Trials on a Nanobody Surface: 8-oxo-dGTP Diphosphatase

The target is 8-oxo-dGTP diphosphatase from alpha proteobacterium HIMB59, and the surface covered by the binder is largely aromatic. Phe72, Phe73 and Gln94 lie on strands, with Phe96 and Gln97 in a loop beside them. The rim is more polar: Lys22 and Glu70 bring opposite charges, and Tyr19 sits near Lys22.

Target sequence: MLEQRTNNLPKVVVGGLIYQNKKILICQRKEEGDHPLKWEFPGGKLKDAENNQEALKRELKEELNIEINEIFFFDEYLYEYKKLSKNLKLVFFQIFQFDGELQNKVHQQLKWIDISKLGDYDFLEGDLKIINKLMNNDSNI

The binder is a nanobody of 114 residues, numbered sequentially along the chain. In the starting model, Val50, Met52 and Ile99 pack against Phe96, and Val50 also reaches Phe72. Asp32 forms a salt bridge with Lys22. The Asn59 side chain hydrogen-bonds to the backbone of Phe73 and to Gln94.

Starting binder sequence: QVQLVETGGGLVQPGGSLRLSCTASGFNFGKDIMTWYRQAPGKQRELVAVIMPNGVNGNYTDSVRGRFTISRDNTKNMVYLQMNSLKPEDTAVYYCNVINLDSWGQGTQVTVSS

This is the structural model for those sequences.
Amino acid sequence: MLEQRTNNLPKVVVGGLIYQNKKILICQRKEEGDHPLKWEFPGGKLKDAENNQEALKRELKEELNIEINEIFFFDEYLYEYKKLSKNLKLVFFQIFQFDGELQNKVHQQLKWIDISKLGDYDFLEGDLKIINKLMNNDSNI
Amino acid sequence: QVQLVETGGGLVQPGGSLRLSCTASGFNFGKDIMTWYRQAPGKQRELVAVIMPNGVNGNYTDSVRGRFTISRDNTKNMVYLQMNSLKPEDTAVYYCNVINLDSWGQGTQVTVSS
Repeated sequence: MLEQRTNNLPKVVVGGLIYQNKKILICQRKEEGDHPLKWEFPGGKLKDAENNQEALKRELKEELNIEINEIFFFDEYLYEYKKLSKNLKLVFFQIFQFDGELQNKVHQQLKWIDISKLGDYDFLEGDLKIINKLMNNDSNI
Repeated sequence: QVQLVETGGGLVQPGGSLRLSCTASGFNFGKDIMTWYRQAPGKQRELVAVIMPNGVNGNYTDSVRGRFTISRDNTKNMVYLQMNSLKPEDTAVYYCNVINLDSWGQGTQVTVSS
């Protein structure tokens, strides 16, 4: 009898590090819901049988009305939001080109900022590792 | 007026290596994100590698990661692509550019064939 292992695997969340005019896009969550007014990178959870690229393309179309093609793996790591009993695998990709005109469809606000200024914003705790990596590696973009 | 010049292409057997070079006249790359694209016959041009202005942080699509290395020398206004472990599917005309600039050089042909 073949028994499918029931694994308590973390949910995979993809995030997009989108560059334009030597700046990076950051997004502010709305006042309603979890983590009100915290800053994040655009993206979301994988659905069903999506791979990372499919999920990121779908999320960026839904949230920003843009089309992306090439994505560049940047980093991944596990993060646990203990108070919410959430165990996530965060996967970040750099995006250097997109088509379409960016529209804010779901966030409180969007900002294009210099990477050196990322420390001025109150990001989700799960994103702080990527913030530190960006500031240490790419602050002079 | 920007003129991009790619060199270093050629015919190589699978598993071989080539080093491509890119320079520009009338323009200094200094603070721009530089890129390599490739275009195989009958296909759209695709971005395969990028390098940040500081010259330290290169990144790649999965198809070339671990095999290709982008680098730059801002004092010489040069960008390079070291291509190792070449495969037939790497056969294409290779172009360098500033990210999102719609002005292209002639490119340099890379052919990987036994």

All the structures and binding outcomes below are calculated; none has been measured. Each trial is compared with the parent, the best design so far.

Trial 1. Do valine 50 to tryptophan and methionine 52 to serine, both in CDR2, make this binder a better one?
Result: No, a much worse one is predicted. In the parent, Val50 packs on the target's Phe72 and Phe96, and Met52 also rests on Phe96. The double mutant has no reliably modelled position on the target, so its new contacts cannot be read. A likely reason is size: tryptophan may be too bulky for Val50's place, while serine offers Phe96 little greasy surface. The parent stays.

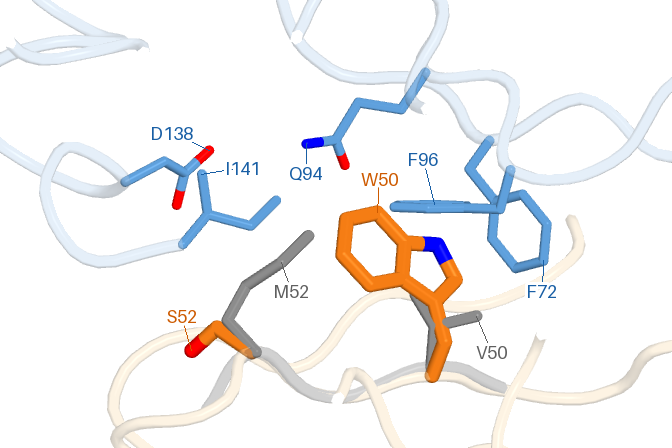
Close-up of valine 50 to tryptophan and methionine 52 to serine, laid onto the earlier design's pose, with target residues including Phe72, Gln94 and Phe96; the old side chains are gray, the new ones orange and the target's residues blue. These views use one predicted model apiece and draw its polar contacts as dashes; only those that persist from model to model count as bonds in the text.

Trial 2. Can the variant with aspartate 32 to valine (CDR1) and asparagine 59 to arginine (CDR2) out-bind the parent?
Result: No, it is predicted to fall far short. Asp32 pairs its negative charge with Lys22 of the target, and valine cannot. Asn59 packs on Phe72 while its side chain hydrogen-bonds to Gln94 and the backbone of Phe73; arginine is much larger and charged. Either loss could plausibly hurt, but the mutations come together and the variant's placement is uncertain. The parent stays.

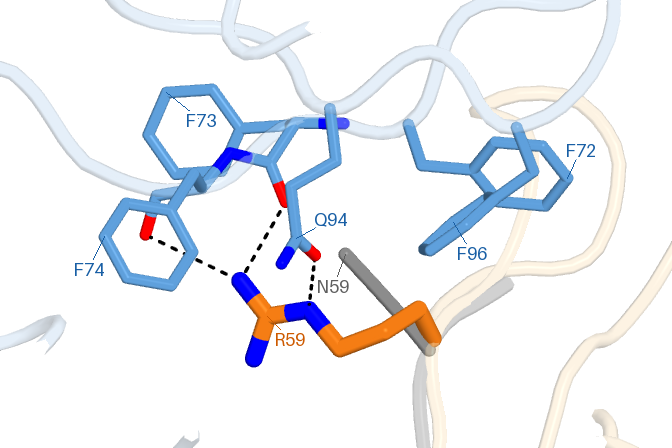
Close-up of asparagine 59 to arginine, with target residues Phe72, Phe73, Phe74, Gln94 and Phe96.

Trial 3. Is the isoleucine 99 to leucine variant, changed in CDR3, predicted to bind the target more strongly?
Result: Yes, it appears to bind more strongly. Ile99 packs on the target's Phe96 and Gln97; Leu99 keeps Phe96 but loses Gln97, and the binder's Ile33 also loses its packing on Phe96. The contact changes therefore do not explain the gain. What they do show is that a greasy side chain still meets Phe96. Leu99 is carried forward in the new parent.

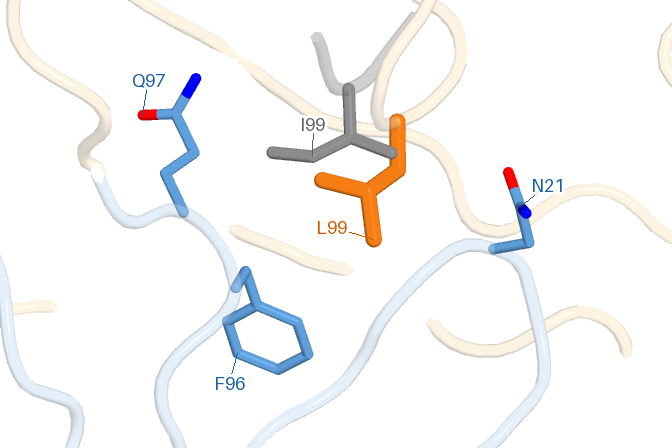
Close-up of isoleucine 99 to leucine, with target residues Asn21, Phe96 and Gln97.

Trial 4. Would aspartate 32 to asparagine plus isoleucine 33 to leucine, neighbors in CDR1, be a gain or a loss for binding to the target?
Result: A loss, and a large one by prediction. In this parent's model, Asp32 only just reaches Lys22 and Ile33 only just reaches Tyr19. Asparagine is close to aspartate in size but lacks its charge, so a weaker attraction to Lys22 is a reasonable inference. Leucine's share is unknown, since the variant does not settle into a dependable pose. The parent stays.

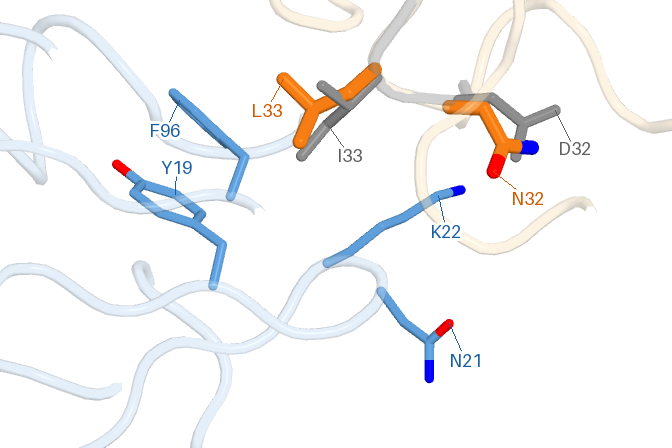
Close-up of isoleucine 33 to leucine and aspartate 32 to asparagine, laid onto the earlier design's pose, with target residues Tyr19, Asn21, Lys22 and Phe96.

Trial 5. Tell me if asparagine 57 to glutamine (CDR2) with leucine 99 to phenylalanine (CDR3) compromises binding.
Result: Yes, binding is badly compromised in the prediction. Asn57 packs on the target's Asn137 and its side chain hydrogen-bonds to that residue's backbone; Gln57 holds no lasting contact. Phe99 keeps Phe96 and adds Tyr19 and Gln20, yet Leu47 loses its backbone hydrogen bond to Glu70. Perhaps the larger ring disturbs the fit around it, but the pair cannot be separated. The parent stays.

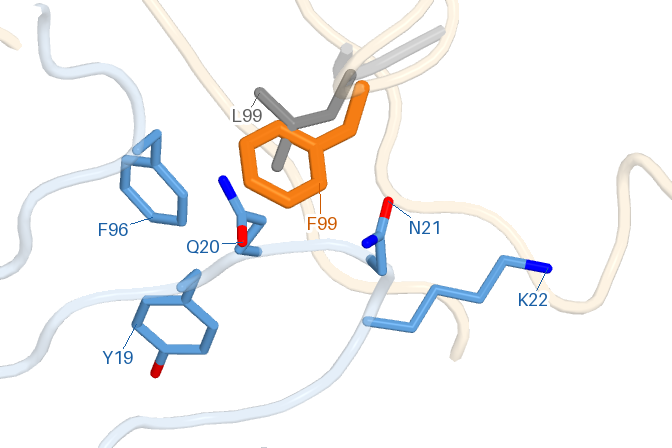
Close-up of leucine 99 to phenylalanine, with target residues Tyr19, Gln20, Asn21, Lys22 and Phe96.

Trial 6. Tell me plainly whether aspartate 32 to tryptophan (CDR1) and methionine 52 to tyrosine (CDR2) help or harm the binder's binding.
Result: They harm it, severely, according to the model. Asp32 lies at the edge of contact with Lys22, and Met52 packs on Asp138 of the target in this parent. Tryptophan replaces a small negative group with a large neutral one, which plausibly suits Lys22 less well. No trustworthy pose emerges, so tyrosine's part stays open. The parent stays.

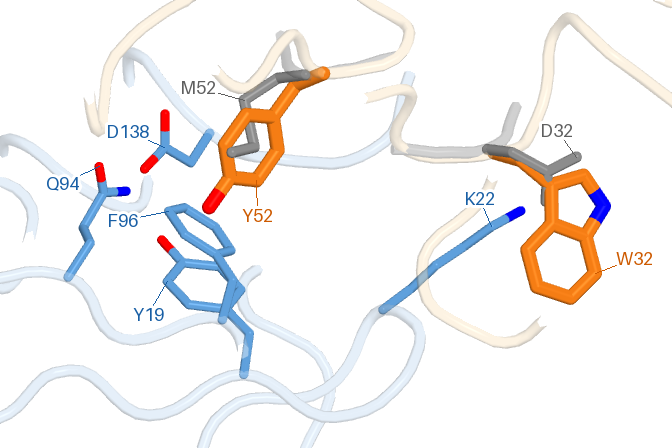
Close-up of methionine 52 to tyrosine and aspartate 32 to tryptophan, laid onto the earlier design's pose, with target residues including Tyr19, Lys22, Phe96 and Asp138.

Trial 7. Do valine 50 to leucine and asparagine 57 to tyrosine, both in CDR2, make a better binder?
Result: No, a far worse one is predicted. Val50 sits against Phe72 and Phe96, while Asn57 packs on Asn137 and hydrogen-bonds through its side chain to that residue's backbone. Both replacements are larger, so crowding is a fair guess. The modelled placement is too unsure to say which one matters. The parent stays.

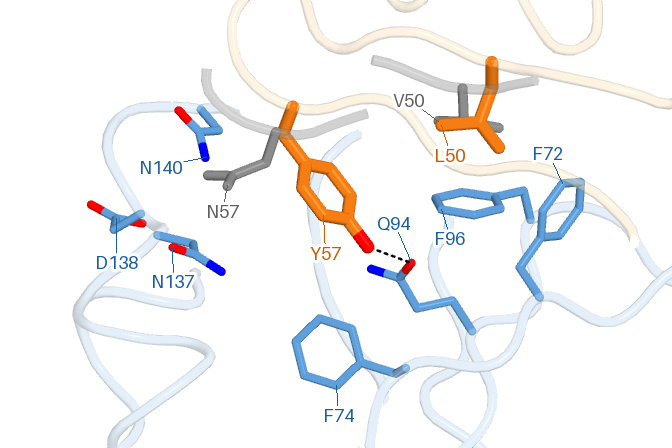
Close-up of asparagine 57 to tyrosine and valine 50 to leucine, with target residues including Phe72, Phe96 and Asn137.

Trial 8. Can the variant with glycine 55 to proline and asparagine 57 to isoleucine, both in CDR2, out-bind the parent?
Result: Yes, it is predicted to. Gly55 has no lasting target contact, and Pro55 only grazes Asn136. Ile57 gives up Asn57's contacts with Asn137. Elsewhere, Lys31 loses its backbone hydrogen bond to Lys22, and Asn54 loses its side chain's bond to the backbone of Asn137. In exchange, Ile33 packs on Phe96 and Met52 on Tyr19. That greasy packing may outweigh the polar losses, though the contacts do not settle it. Pro55 and Ile57 are carried forward together.

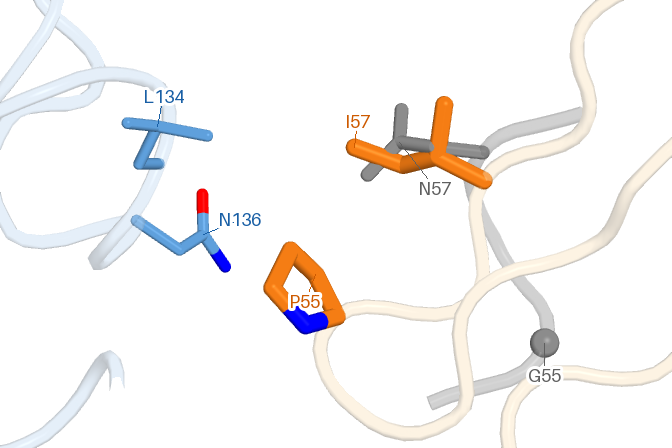
Close-up of glycine 55 to proline and asparagine 57 to isoleucine, the old binder laid onto the new pose, with target residues Leu134 and Asn136.

Trial 9. Is the variant with aspartate 32 to tyrosine (CDR1) and leucine 99 to phenylalanine (CDR3) predicted to bind more strongly?
Result: No, it appears to bind far more weakly. Asp32 forms a salt bridge with Lys22 in the parent, and Leu99 packs on Phe96. Tyrosine cannot supply the negative charge, a likely cost. Phenylalanine remains greasy but is larger, and its effect cannot be isolated here. The variant has no dependable pose. The parent stays.

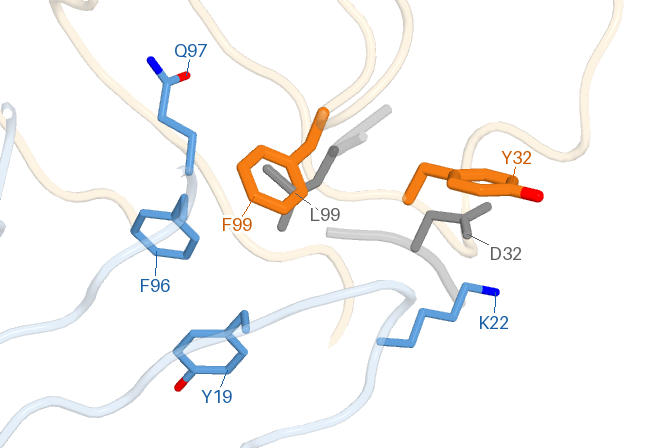
Close-up of leucine 99 to phenylalanine and aspartate 32 to tyrosine, with target residues Tyr19, Lys22, Phe96 and Gln97.

Trial 10. Would aspartate 32 to glutamate (CDR1) plus valine 50 to glutamine (CDR2) be a gain or a loss for binding?
Result: A loss, again predicted to be large. Glutamate keeps the charge that Asp32 offers Lys22, on a longer side chain. Glutamine replaces Val50, which packs on Phe72 and Phe96, with something polar and larger. The mismatch at 50 is a plausible cause, but glutamate is not cleared of blame, and the pose is unreliable. The parent stays.

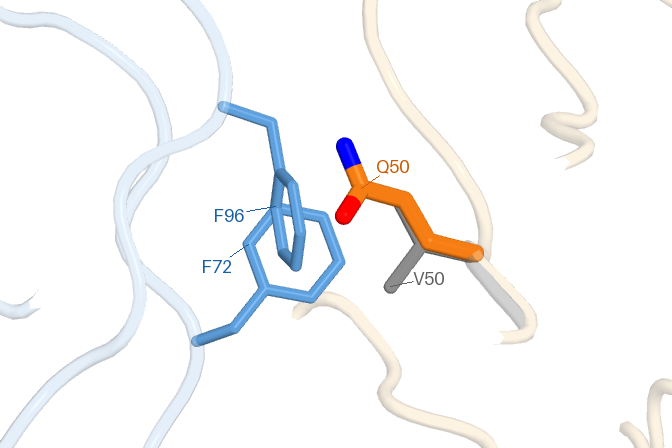
Close-up of valine 50 to glutamine, laid onto the earlier design's pose, with target residues Phe72 and Phe96.

Trial 11. Tell me if lysine 31 to glutamate (CDR1) with methionine 52 to leucine (CDR2) compromises binding.
Result: It doesn't; the prediction is that it strengthens it. Residue 31 stays at the fringe of Lys22, but glutamate replaces a like charge with an opposite one, which may help. Leu52 keeps Tyr19 and loses Phe96. Pro55 now packs on Leu134 and Ile57 on Phe74. Against that, Ile33 leaves Phe96, Tyr37 loses its hydrogen bond to Gln97, and Leu47 loses its backbone bond to Glu70. Glu31 and Leu52 are carried forward, their shares unseparated.

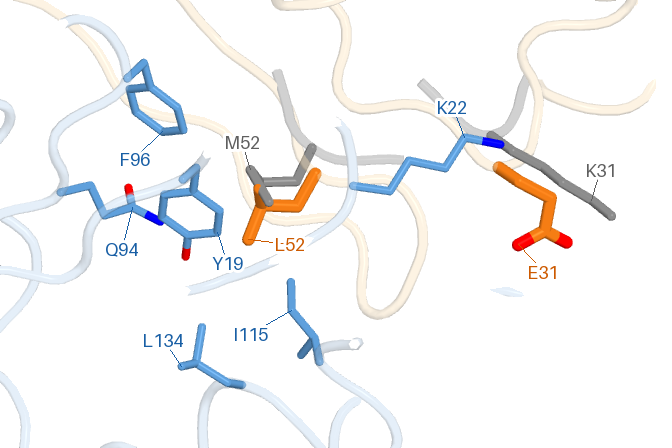
Close-up of methionine 52 to leucine and lysine 31 to glutamate, with target residues including Tyr19, Lys22, Phe96 and Leu134.

Trial 12. Tell me plainly whether asparagine 28 to threonine and glycine 30 to serine, both in CDR1, help or harm binding.
Result: Neither, really; predicted binding is about the same. Neither position has a lasting target contact before or after the change, which fits the flat outcome. The parent stays.

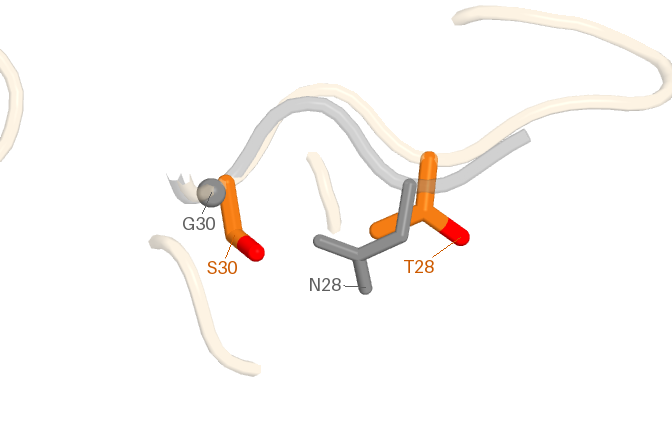
Close-up of asparagine 28 to threonine and glycine 30 to serine; no target residue is close enough to be drawn.

Trial 13. Does glycine 30 to serine alone, in CDR1, make this binder a better binder?
Result: No, it's predicted to be no different. Serine, like glycine, makes no lasting contact with the target, so its small polar group probably has nothing to act on there. The parent stays.

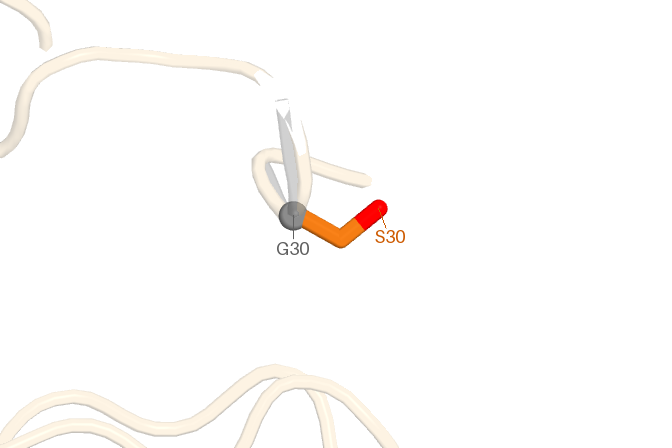
Close-up of glycine 30 to serine; no target residue is close enough to be drawn.

Trial 14. Can the variant with aspartate 32 to serine (CDR1) and leucine 99 to glycine (CDR3) out-bind the parent?
Result: No, it is predicted to fall far short. Serine cannot replace Asp32's salt bridge with Lys22, and glycine has no side chain to pack on Phe96 as Leu99 does. Both losses are plausible causes, but they arrive together and the variant lacks a dependable pose. The parent stays.

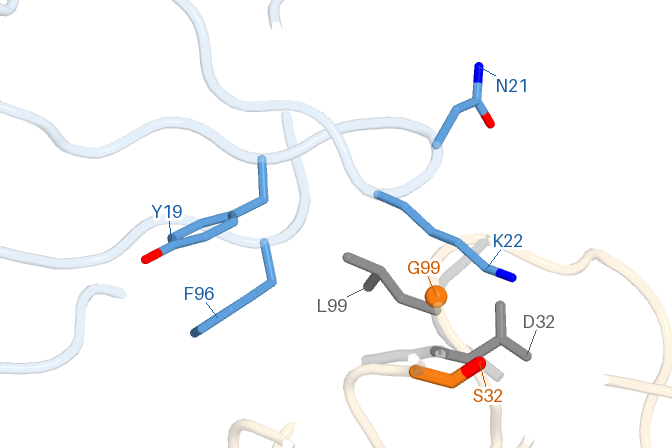
Close-up of leucine 99 to glycine and aspartate 32 to serine, with target residues Tyr19, Asn21, Lys22 and Phe96.

Trial 15. Is the variant with valine 56 to tyrosine and isoleucine 57 to aspartate, both in CDR2, predicted to bind more strongly?
Result: No, it appears to bind more weakly. Residue 56 has no lasting target contact either way. Ile57 packs on Phe74, whereas Asp57 does not, and Pro55 also loses Leu134. A charged side chain is probably a poor match for Phe74, though tyrosine's effect is not isolated. The parent stays.

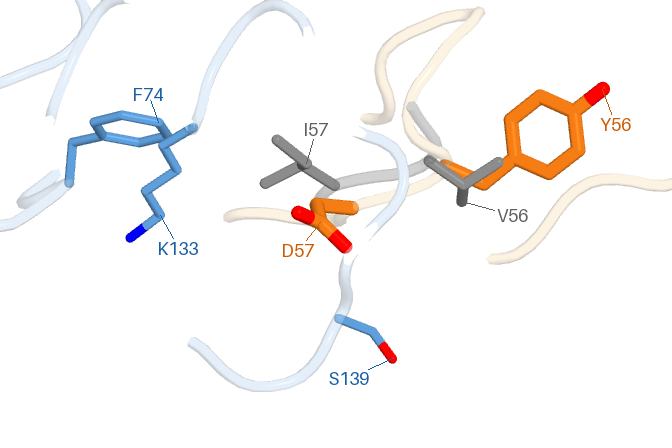
Close-up of isoleucine 57 to aspartate and valine 56 to tyrosine, with target residues Phe74, Lys133 and Ser139.

Trial 16. Would leucine 52 to methionine plus asparagine 54 to leucine, both in CDR2, be a gain or a loss for binding?
Result: A loss, by prediction. Met52 packs on Tyr19 and regains Phe96, while Leu54 drops Asn54's marginal contact with Leu134 and Asn137. Glu31 gains a backbone hydrogen bond to Lys22, Tyr37 bonds to Gln97 again, and Ile33 moves from Tyr19 to Phe96. Pro55 loses Leu134 and Ile57 loses Phe74. Those two greasy losses may outweigh the gains, but the contacts alone cannot prove it. The parent stays.

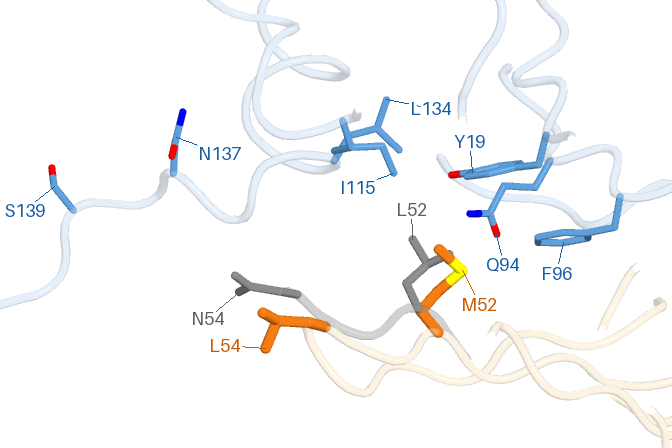
Close-up of leucine 52 to methionine and asparagine 54 to leucine, with target residues including Tyr19, Phe96, Leu134 and Asn137.

The best design overall is the one from trial 11, carrying Glu31, Leu52, Pro55, Ile57 and Leu99. It is predicted to bind far better than the starting design.

Final binder sequence: QVQLVETGGGLVQPGGSLRLSCTASGFNFGEDIMTWYRQAPGKQRELVAVILPNPVIGNYTDSVRGRFTISRDNTKNMVYLQMNSLKPEDTAVYYCNVLNLDSWGQGTQVTVSS

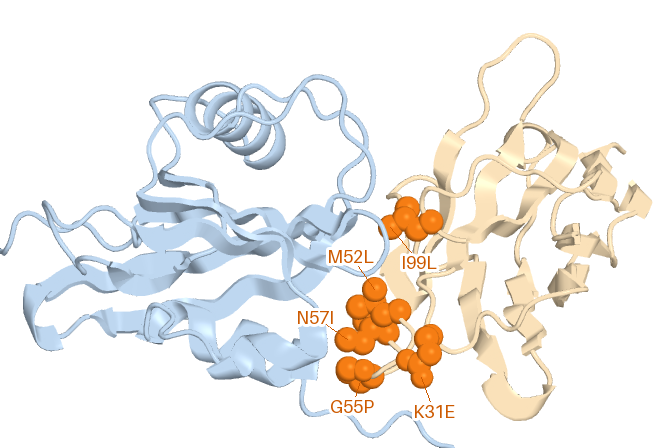
The whole final complex, with the target pale blue, the binder pale orange and the side chains that differ from the start shown as orange spheres.

What does this target want from a binder? The predictions favor a compact, greasy center with well-placed polar contacts around it. Val50 faces Phe72 and Phe96, and every variant with a larger residue there fares far worse, always alongside a second mutation. Leucine is favored at 99 against Phe96; phenylalanine and glycine appear only in losing pairs. At 52, leucine on Tyr19 belongs to the best design, while at 57 isoleucine can meet Phe74 and aspartate looks unfavorable. Pro55 adds packing on Leu134 and Asn137.

Keep Asp32 opposite Lys22: all its replacements, even glutamate, sit in much weaker variants, though never alone. Keep Asn59 too, for its packing on Phe72 and its side chain's hydrogen bonds to Gln94 and the backbone of Phe73. Glutamate at 31 suits the positive charge of Lys22, though its separate effect is untested. Positions 28 and 30 offer little leverage. One possible weak spot remains: the binder's Glu46 lies near the target's Glu70, and like charges repel. Avoid bulk or polarity at 50, and avoid giving up the charge at 32.